# Mutating a nanobody against a DUF1476 domain protein

The target, a DUF1476 domain-containing protein from Planctomycetota: MSESGFERREEGFEAKFQAEGDQKFRLEMRRDKLFAQWVSGQLELSGEDAEDYAKTVIRADLQEPGDQDVIAKVQADLAAKGIEISAAELQEELDLCAEDAAAENG

The starting nanobody (VHH): QVKLQESGGGLVQPGGSLRLSCASSVPITTIDIMGWYRQAPGKQRELVAGIFVVGKTNYADSVKGRFTISRDDAKNTVFLQMNSLTTEDTAVYYCNAYLVGIRGTTDYWGQGTQVTVSS

The two are predicted to dock like this:
């Protein structure tokens, strides 16, 4: 029984790395959907209208890296309904959504 | 309740191609992420590819450039195009539907389809 008889398990490392990438992909969806659900509430949307709106939020997030396009879109949508929420407040809510998404997975 | 049915598995030679299909009992536009996972004998189930309801994709490093996930919303079907197959791709392939709800998340799984890459 020598210590040299044990090899590191590359398969375990690769599986963990792939699982972390899968979790990142899922966390991104969860964050965006939580944020879109919050915005839908502010816009008084429900049912299919809220689901359709959420897709527009998720799609805006795909256009450029970073959160600025999503924040600008949401701010404009709210302003069209007479709801003034600053970009800083919207960023804070998005960050809280990211924290909530991560906490659900532990 | 989401029910998923995979098809398109089979025996193929190394270097060959297969296209897997996953039919959903509900519109896939109502599912947040559709995915393909695989499990080889003696190994844990692993991600192969995922696709957002709005088309963003994610791939395991081992399949990048060889596999393509796609969706056809009108047919409620997600596909996995598998090219340049090797014996290491031999596994049962499972379709997955991932839904994000207010109270948490849910995974639905298909029954799996066998892919065997052998001479």

Residues are numbered sequentially along each chain, without an antibody numbering scheme. The site is mostly helical. Target F25 and M29 offer a nonpolar surface, flanked by acidic D22 and E28 and basic R26, R30 and K33, with K55, I58 and R59 alongside. All three CDR loops and part of the nanobody framework meet this surface.

Every structure and change in binding described here comes from computation, not laboratory measurement. Each candidate carries mutations in the nanobody and is compared with the parent, the best design up to that point.

## G50M/Y98W

G50M/Y98W is computed to be strongly unfavorable. In the parent, CDR2 residue G50 grazes target F25, and CDR3 residue Y98 lies against target R26. The candidate has no reliable pose. Both replacements add bulk and may crowd the interface, but their effects cannot be separated.

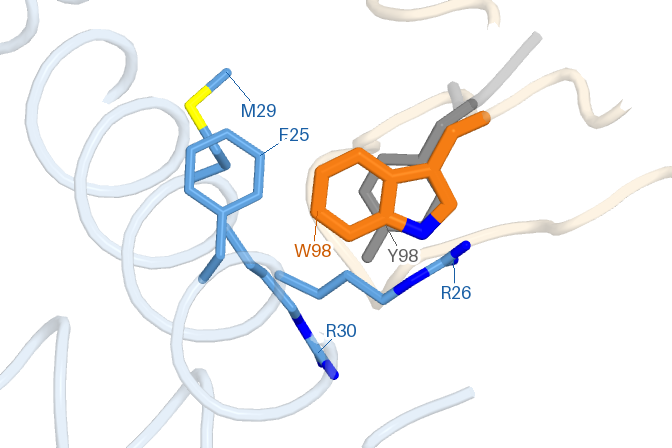
Y98W near target F25, R26, M29 and R30, with the old side chain gray, the new one orange and target residues blue. These views use one predicted model apiece and draw its polar contacts as dashes; the description keeps to bonds found in a majority of the models.

## Y98F

Y98F leaves predicted binding essentially unchanged. Phenylalanine rests against target R26 as tyrosine does, suggesting that the ring matters and the hydroxyl is dispensable. The parent keeps Y98.

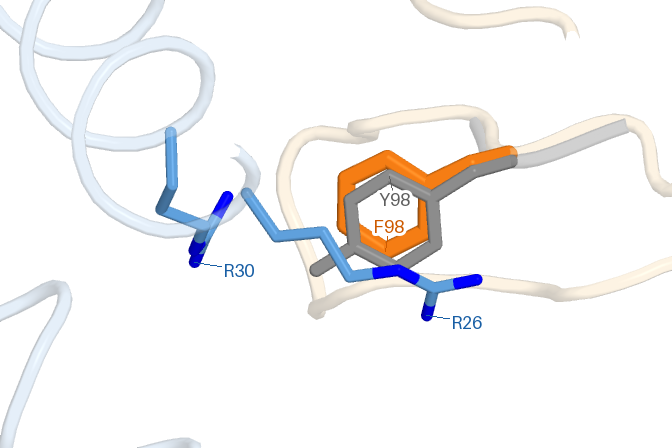
Y98F beside target R26 and R30.

## I33S/K56Q

I33S/K56Q is predicted to destabilize the complex severely. The parent's I33, in CDR1, sits against target F25, R26 and M29. Its K56, in CDR2, touches target F25 and L62 and forms a salt bridge with E28. The mutations remove nonpolar surface and a positive charge together, and either loss could explain why no trustworthy pose emerges.

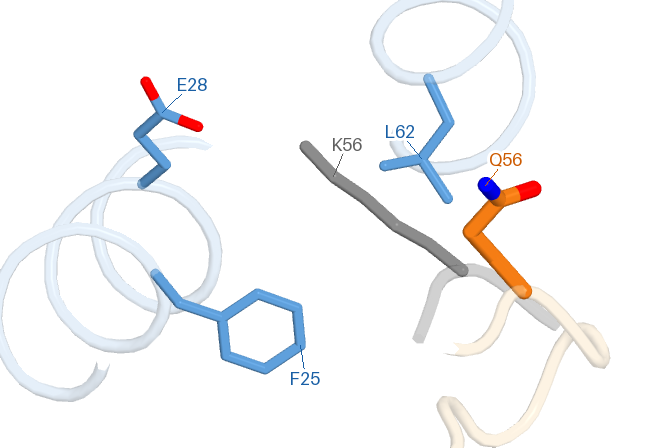
K56Q near target F25, E28 and L62.

## I33V

With I33V, the nanobody is predicted to bind more weakly. Valine, one carbon smaller, still reaches target F25 and M29 but no longer R26. Nanobody K56 also loses its salt bridge to target E28, so the effect appears to spread into CDR2.

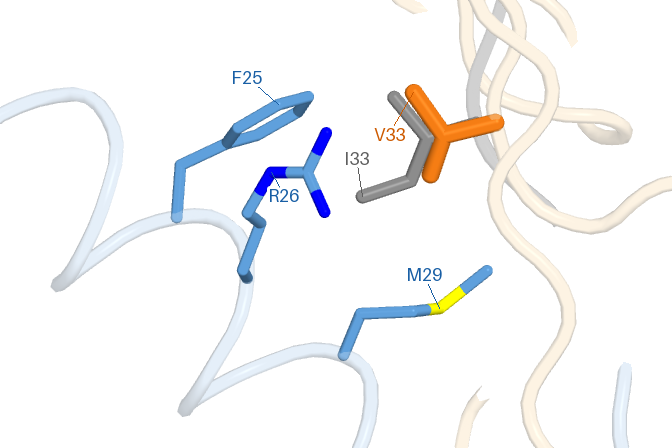
I33V facing target F25, R26 and M29.

## D32L/Y98F

The calculation strongly disfavors D32L/Y98F. In the parent, CDR1 residue D32 contacts target M29 and pairs with the charge of K33, which leucine cannot do. The candidate's pose is too uncertain to interpret. Because Y98F alone is neutral in this same parent, D32L is the likely cause.

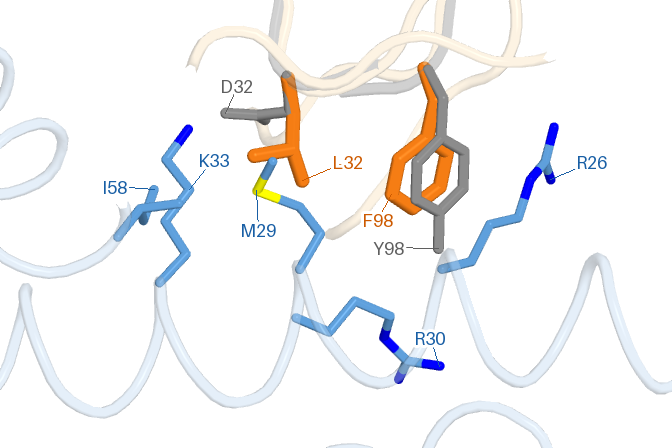
D32L/Y98F laid onto the earlier design's pose, with target R26, M29, R30, K33 and I58.

## G101D

Predicted binding is improved by G101D, and this candidate becomes the parent. Neither glycine nor aspartate at this CDR3 position makes a persistent target contact, so contacts do not explain the gain. Aspartate might restrain the loop or complement the site's positive charge from a distance.

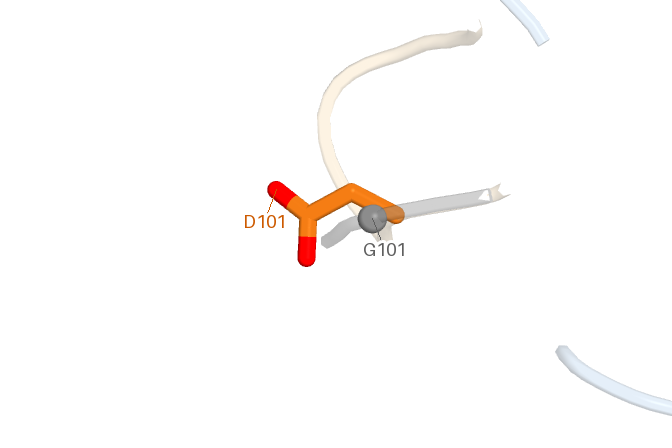
G101D, with no target residue close enough to be drawn.

## F52D/I102E

F52D/I102E is computed to be favorable, and both mutations are carried forward. In CDR2, F52 spans target F25, E28, M29, I58 and L62, whereas D52 retains only F25 and M29. In CDR3, I102 brushes target L34 and Q37, and E102 only Q37. Fewer contacts do not account for an improvement. Added negative charge may suit this basic site, although neither mutation can be credited individually.

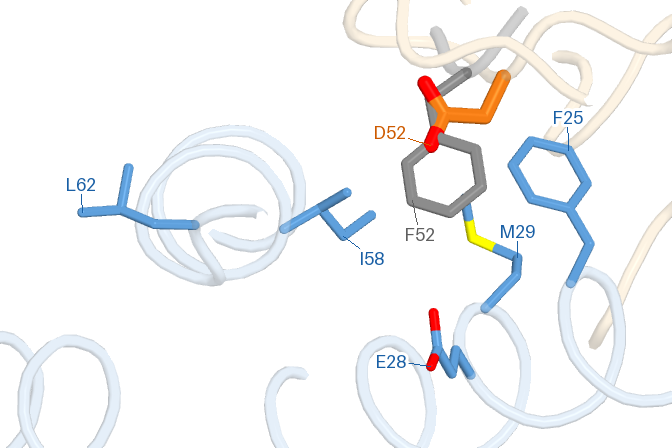
F52D among target F25, E28, M29, I58 and L62.

## D52N/V54Y

D52N/V54Y is predicted to bind much more weakly. N52 keeps target M29 but loses F25. The neighboring V54 nestles against target K55, I58 and R59, while the larger tyrosine trades R59 for M29. Elsewhere, the backbone hydrogen bond between nanobody T29 and target K55 disappears, and CDR3 loses packing against target R30 and K33. Extra bulk, lost charge or both may disturb the fit.

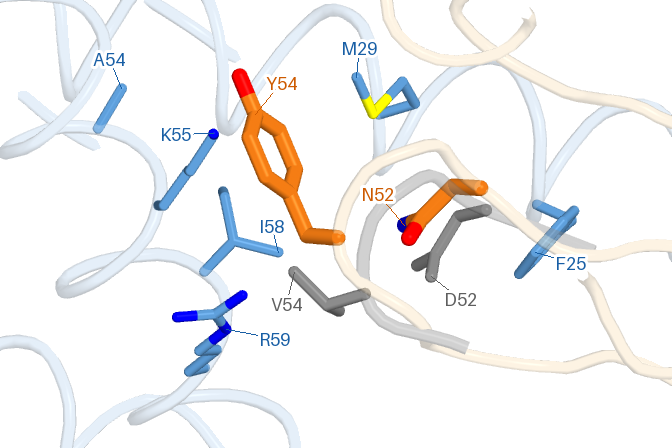
D52N/V54Y with target F25, M29, K55, I58 and R59.

## I33L

I33L sharply reduces predicted binding. Leucine touches target F25 and R26 but misses M29. Nanobody D52 also parts from target F25, and nanobody T29 loses its hydrogen bond to target K55. Leucine and isoleucine are the same size but branch differently, so shape seems to matter here as well as hydrophobicity.

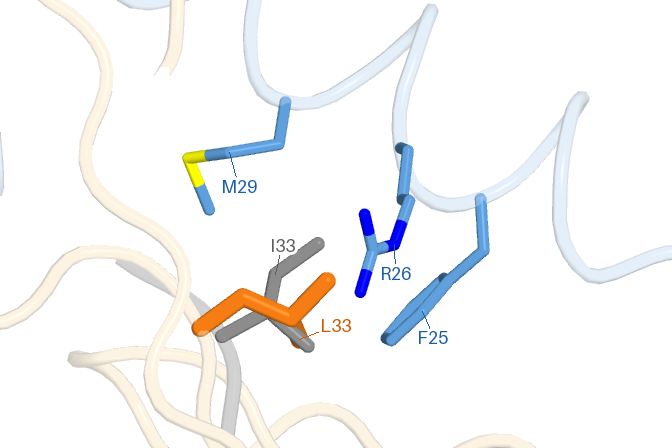
I33L facing target F25, R26 and M29.

## Y98F/V100A

Y98F/V100A is predicted to stabilize the complex and becomes the new parent. F98 keeps target R26 but gives up tyrosine's contact with R30. A100 sheds valine's packing against target K33, while preserving the backbone hydrogen bond to it and the contact with R30. Nanobody D101 gains a backbone hydrogen bond to target R30, although nanobody T29 loses its bond to target K55.

Smaller side chains may let CDR3 settle more comfortably. The earlier neutrality of Y98F points toward V100A, but that comparison involves a different parent and does not settle the credit.

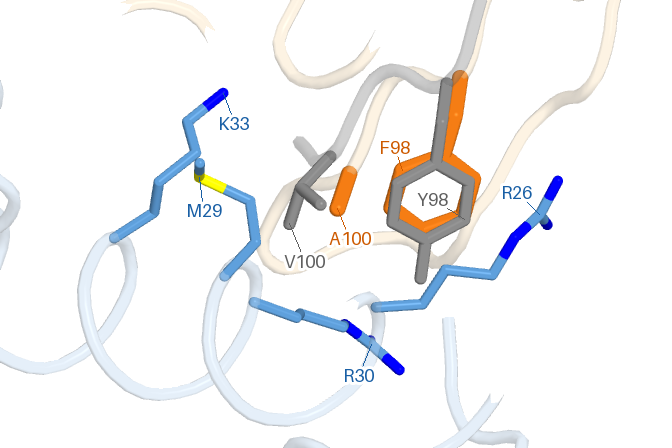
Y98F/V100A alongside target R26, M29, R30 and K33.

## T29D

T29D makes no appreciable difference to predicted binding. In CDR1, T29 now only skims target K55, whereas aspartate forms a salt bridge and a backbone hydrogen bond with it. These bonds may gain little over the interactions each charged group already makes with water. The parent retains T29.

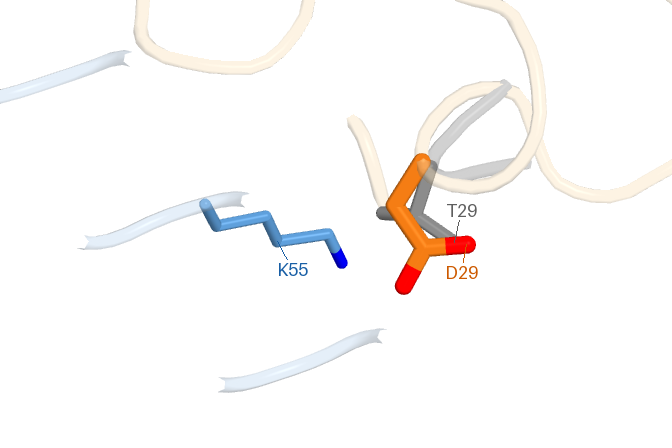
T29D next to target K55.

## F98D

F98D is strongly disfavored by the calculation. Aspartate replaces the ring's packing against target R26 with a salt bridge, but the pose shifts. Nanobody D107 loses its own salt bridge to that arginine, and nanobody D52 loses target M29. The new acid may compete with D107 for R26 while leaving the ring's space unfilled.

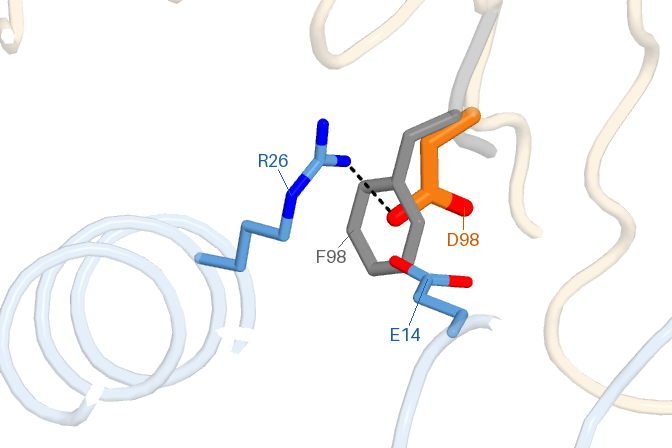
F98D near target E14 and R26, with the old binder laid onto the new pose.

## I33V in the current parent

Predicted binding is again reduced by I33V. As before, valine holds target F25 and M29 but falls short of R26. The repeated result suggests that the preference for isoleucine survives the changes in CDR2 and CDR3.

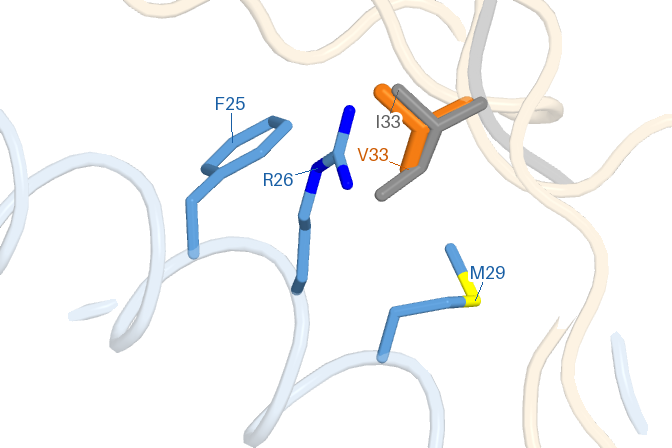
I33V with target F25, R26 and M29.

## G104P

G104P is computed to be unfavorable. This CDR3 glycine lightly touches target R30 and N105, while proline makes no lasting contact. Nanobody D101 gains a salt bridge to target K33, but the backbone hydrogen bonds from A100 and D101 to the target are lost. Nanobody R103 also approaches the like charge of target R30. Proline probably forces a less suitable loop shape.

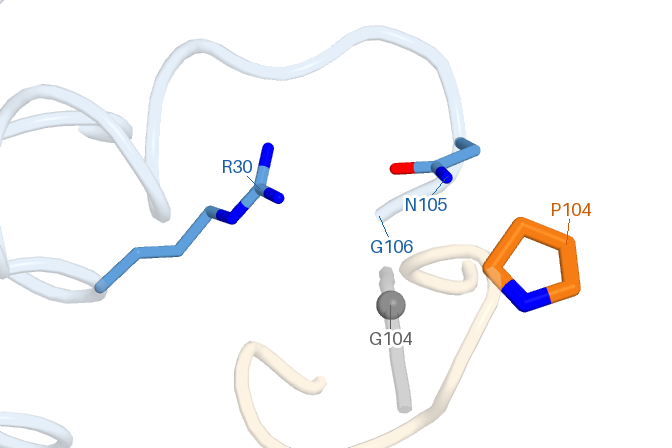
G104P near target R30, N105 and G106.

## R103K/G104L

The R103K/G104L candidate is predicted to bind more weakly. Both CDR3 positions remain at the fringe of the interface, staying near target R30 and exchanging faint contacts with the target's final residues for target E104. These small changes explain little. A need for glycine's flexibility would fit both replacements at 104, but R103K may also contribute.

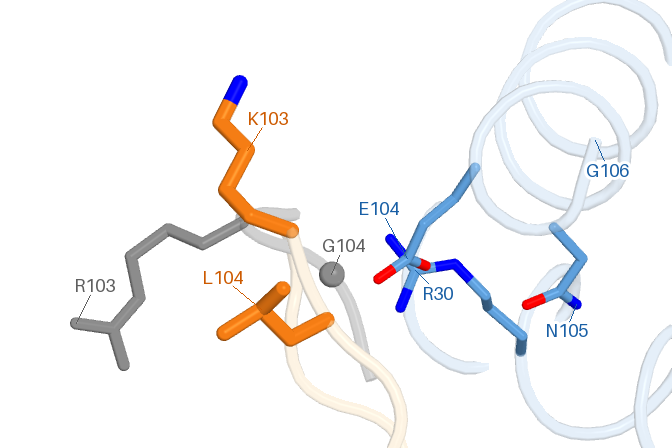
R103K/G104L near target R30, E104, N105 and G106.

## I33L/D107N

I33L/D107N is predicted to destabilize the complex greatly. Leucine this time reaches target F25, R26 and M29, as isoleucine does, yet nanobody D52 again loses target F25. In CDR3, D107N turns a salt bridge with target R26 into a hydrogen bond. Since I33L alone is strongly unfavorable in an earlier parent, the cost of D107N remains unknown.

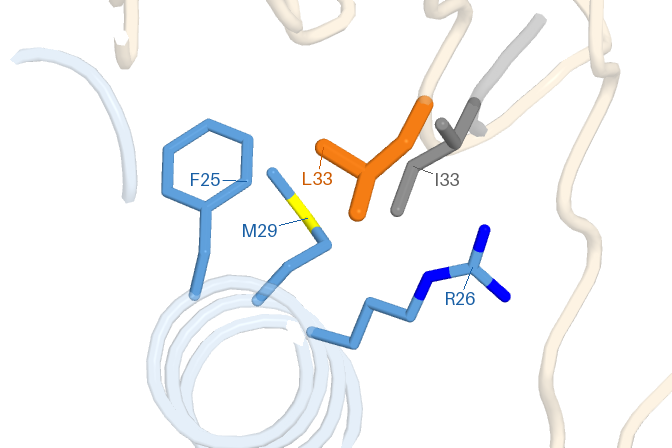
I33L against target F25, R26 and M29.

## The final design

The best design carries F52D/Y98F/V100A/G101D/I102E. It is predicted to bind much more tightly than the starting nanobody, with a confidently modelled interface.

Its sequence: QVKLQESGGGLVQPGGSLRLSCASSVPITTIDIMGWYRQAPGKQRELVAGIDVVGKTNYADSVKGRFTISRDDAKNTVFLQMNSLTTEDTAVYYCNAFLADERGTTDYWGQGTQVTVSS

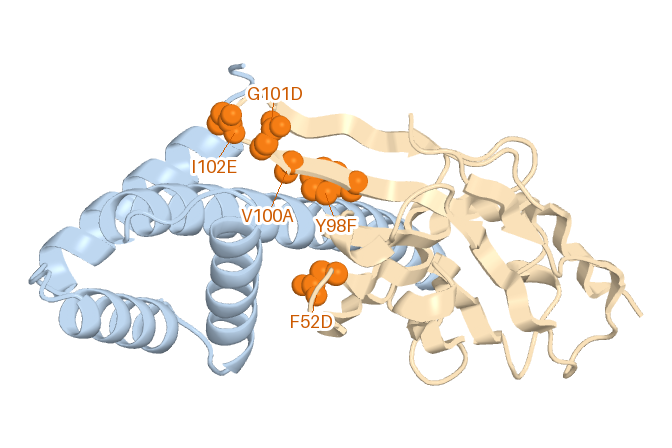
The whole final complex, with the target pale blue, the nanobody pale orange and side chains that differ from the start as orange spheres.

## What the target wants from a binder

The predictions favor isoleucine at nanobody position 33, fitted against target F25, R26 and M29. Both valine and leucine fall short of it. They also favor phenylalanine or tyrosine at 98 against target R26, an arginine further held by nanobody Y37, N96 and D107. An acid at 32 appears to be needed opposite target K33.

Around this core, the favored design places compact V54 against target K55, I58 and R59, N58 against target F25, and framework Y37 and L47 against target D22. Small A100 and acidic D101 meet target K33 and R30 through backbone hydrogen bonds. Acids at 52 and 102 are favored as a pair, and glycine is best retained at 104.

The calculations discourage reshaping position 33, stiffening CDR3 at 104 or exchanging the ring at 98 for a charge. Added bulk at 50, 54 or 98 is suspect, though seen only in paired mutations. A new salt bridge alone is no reason to expect tighter binding, particularly when it displaces existing packing or backbone bonds.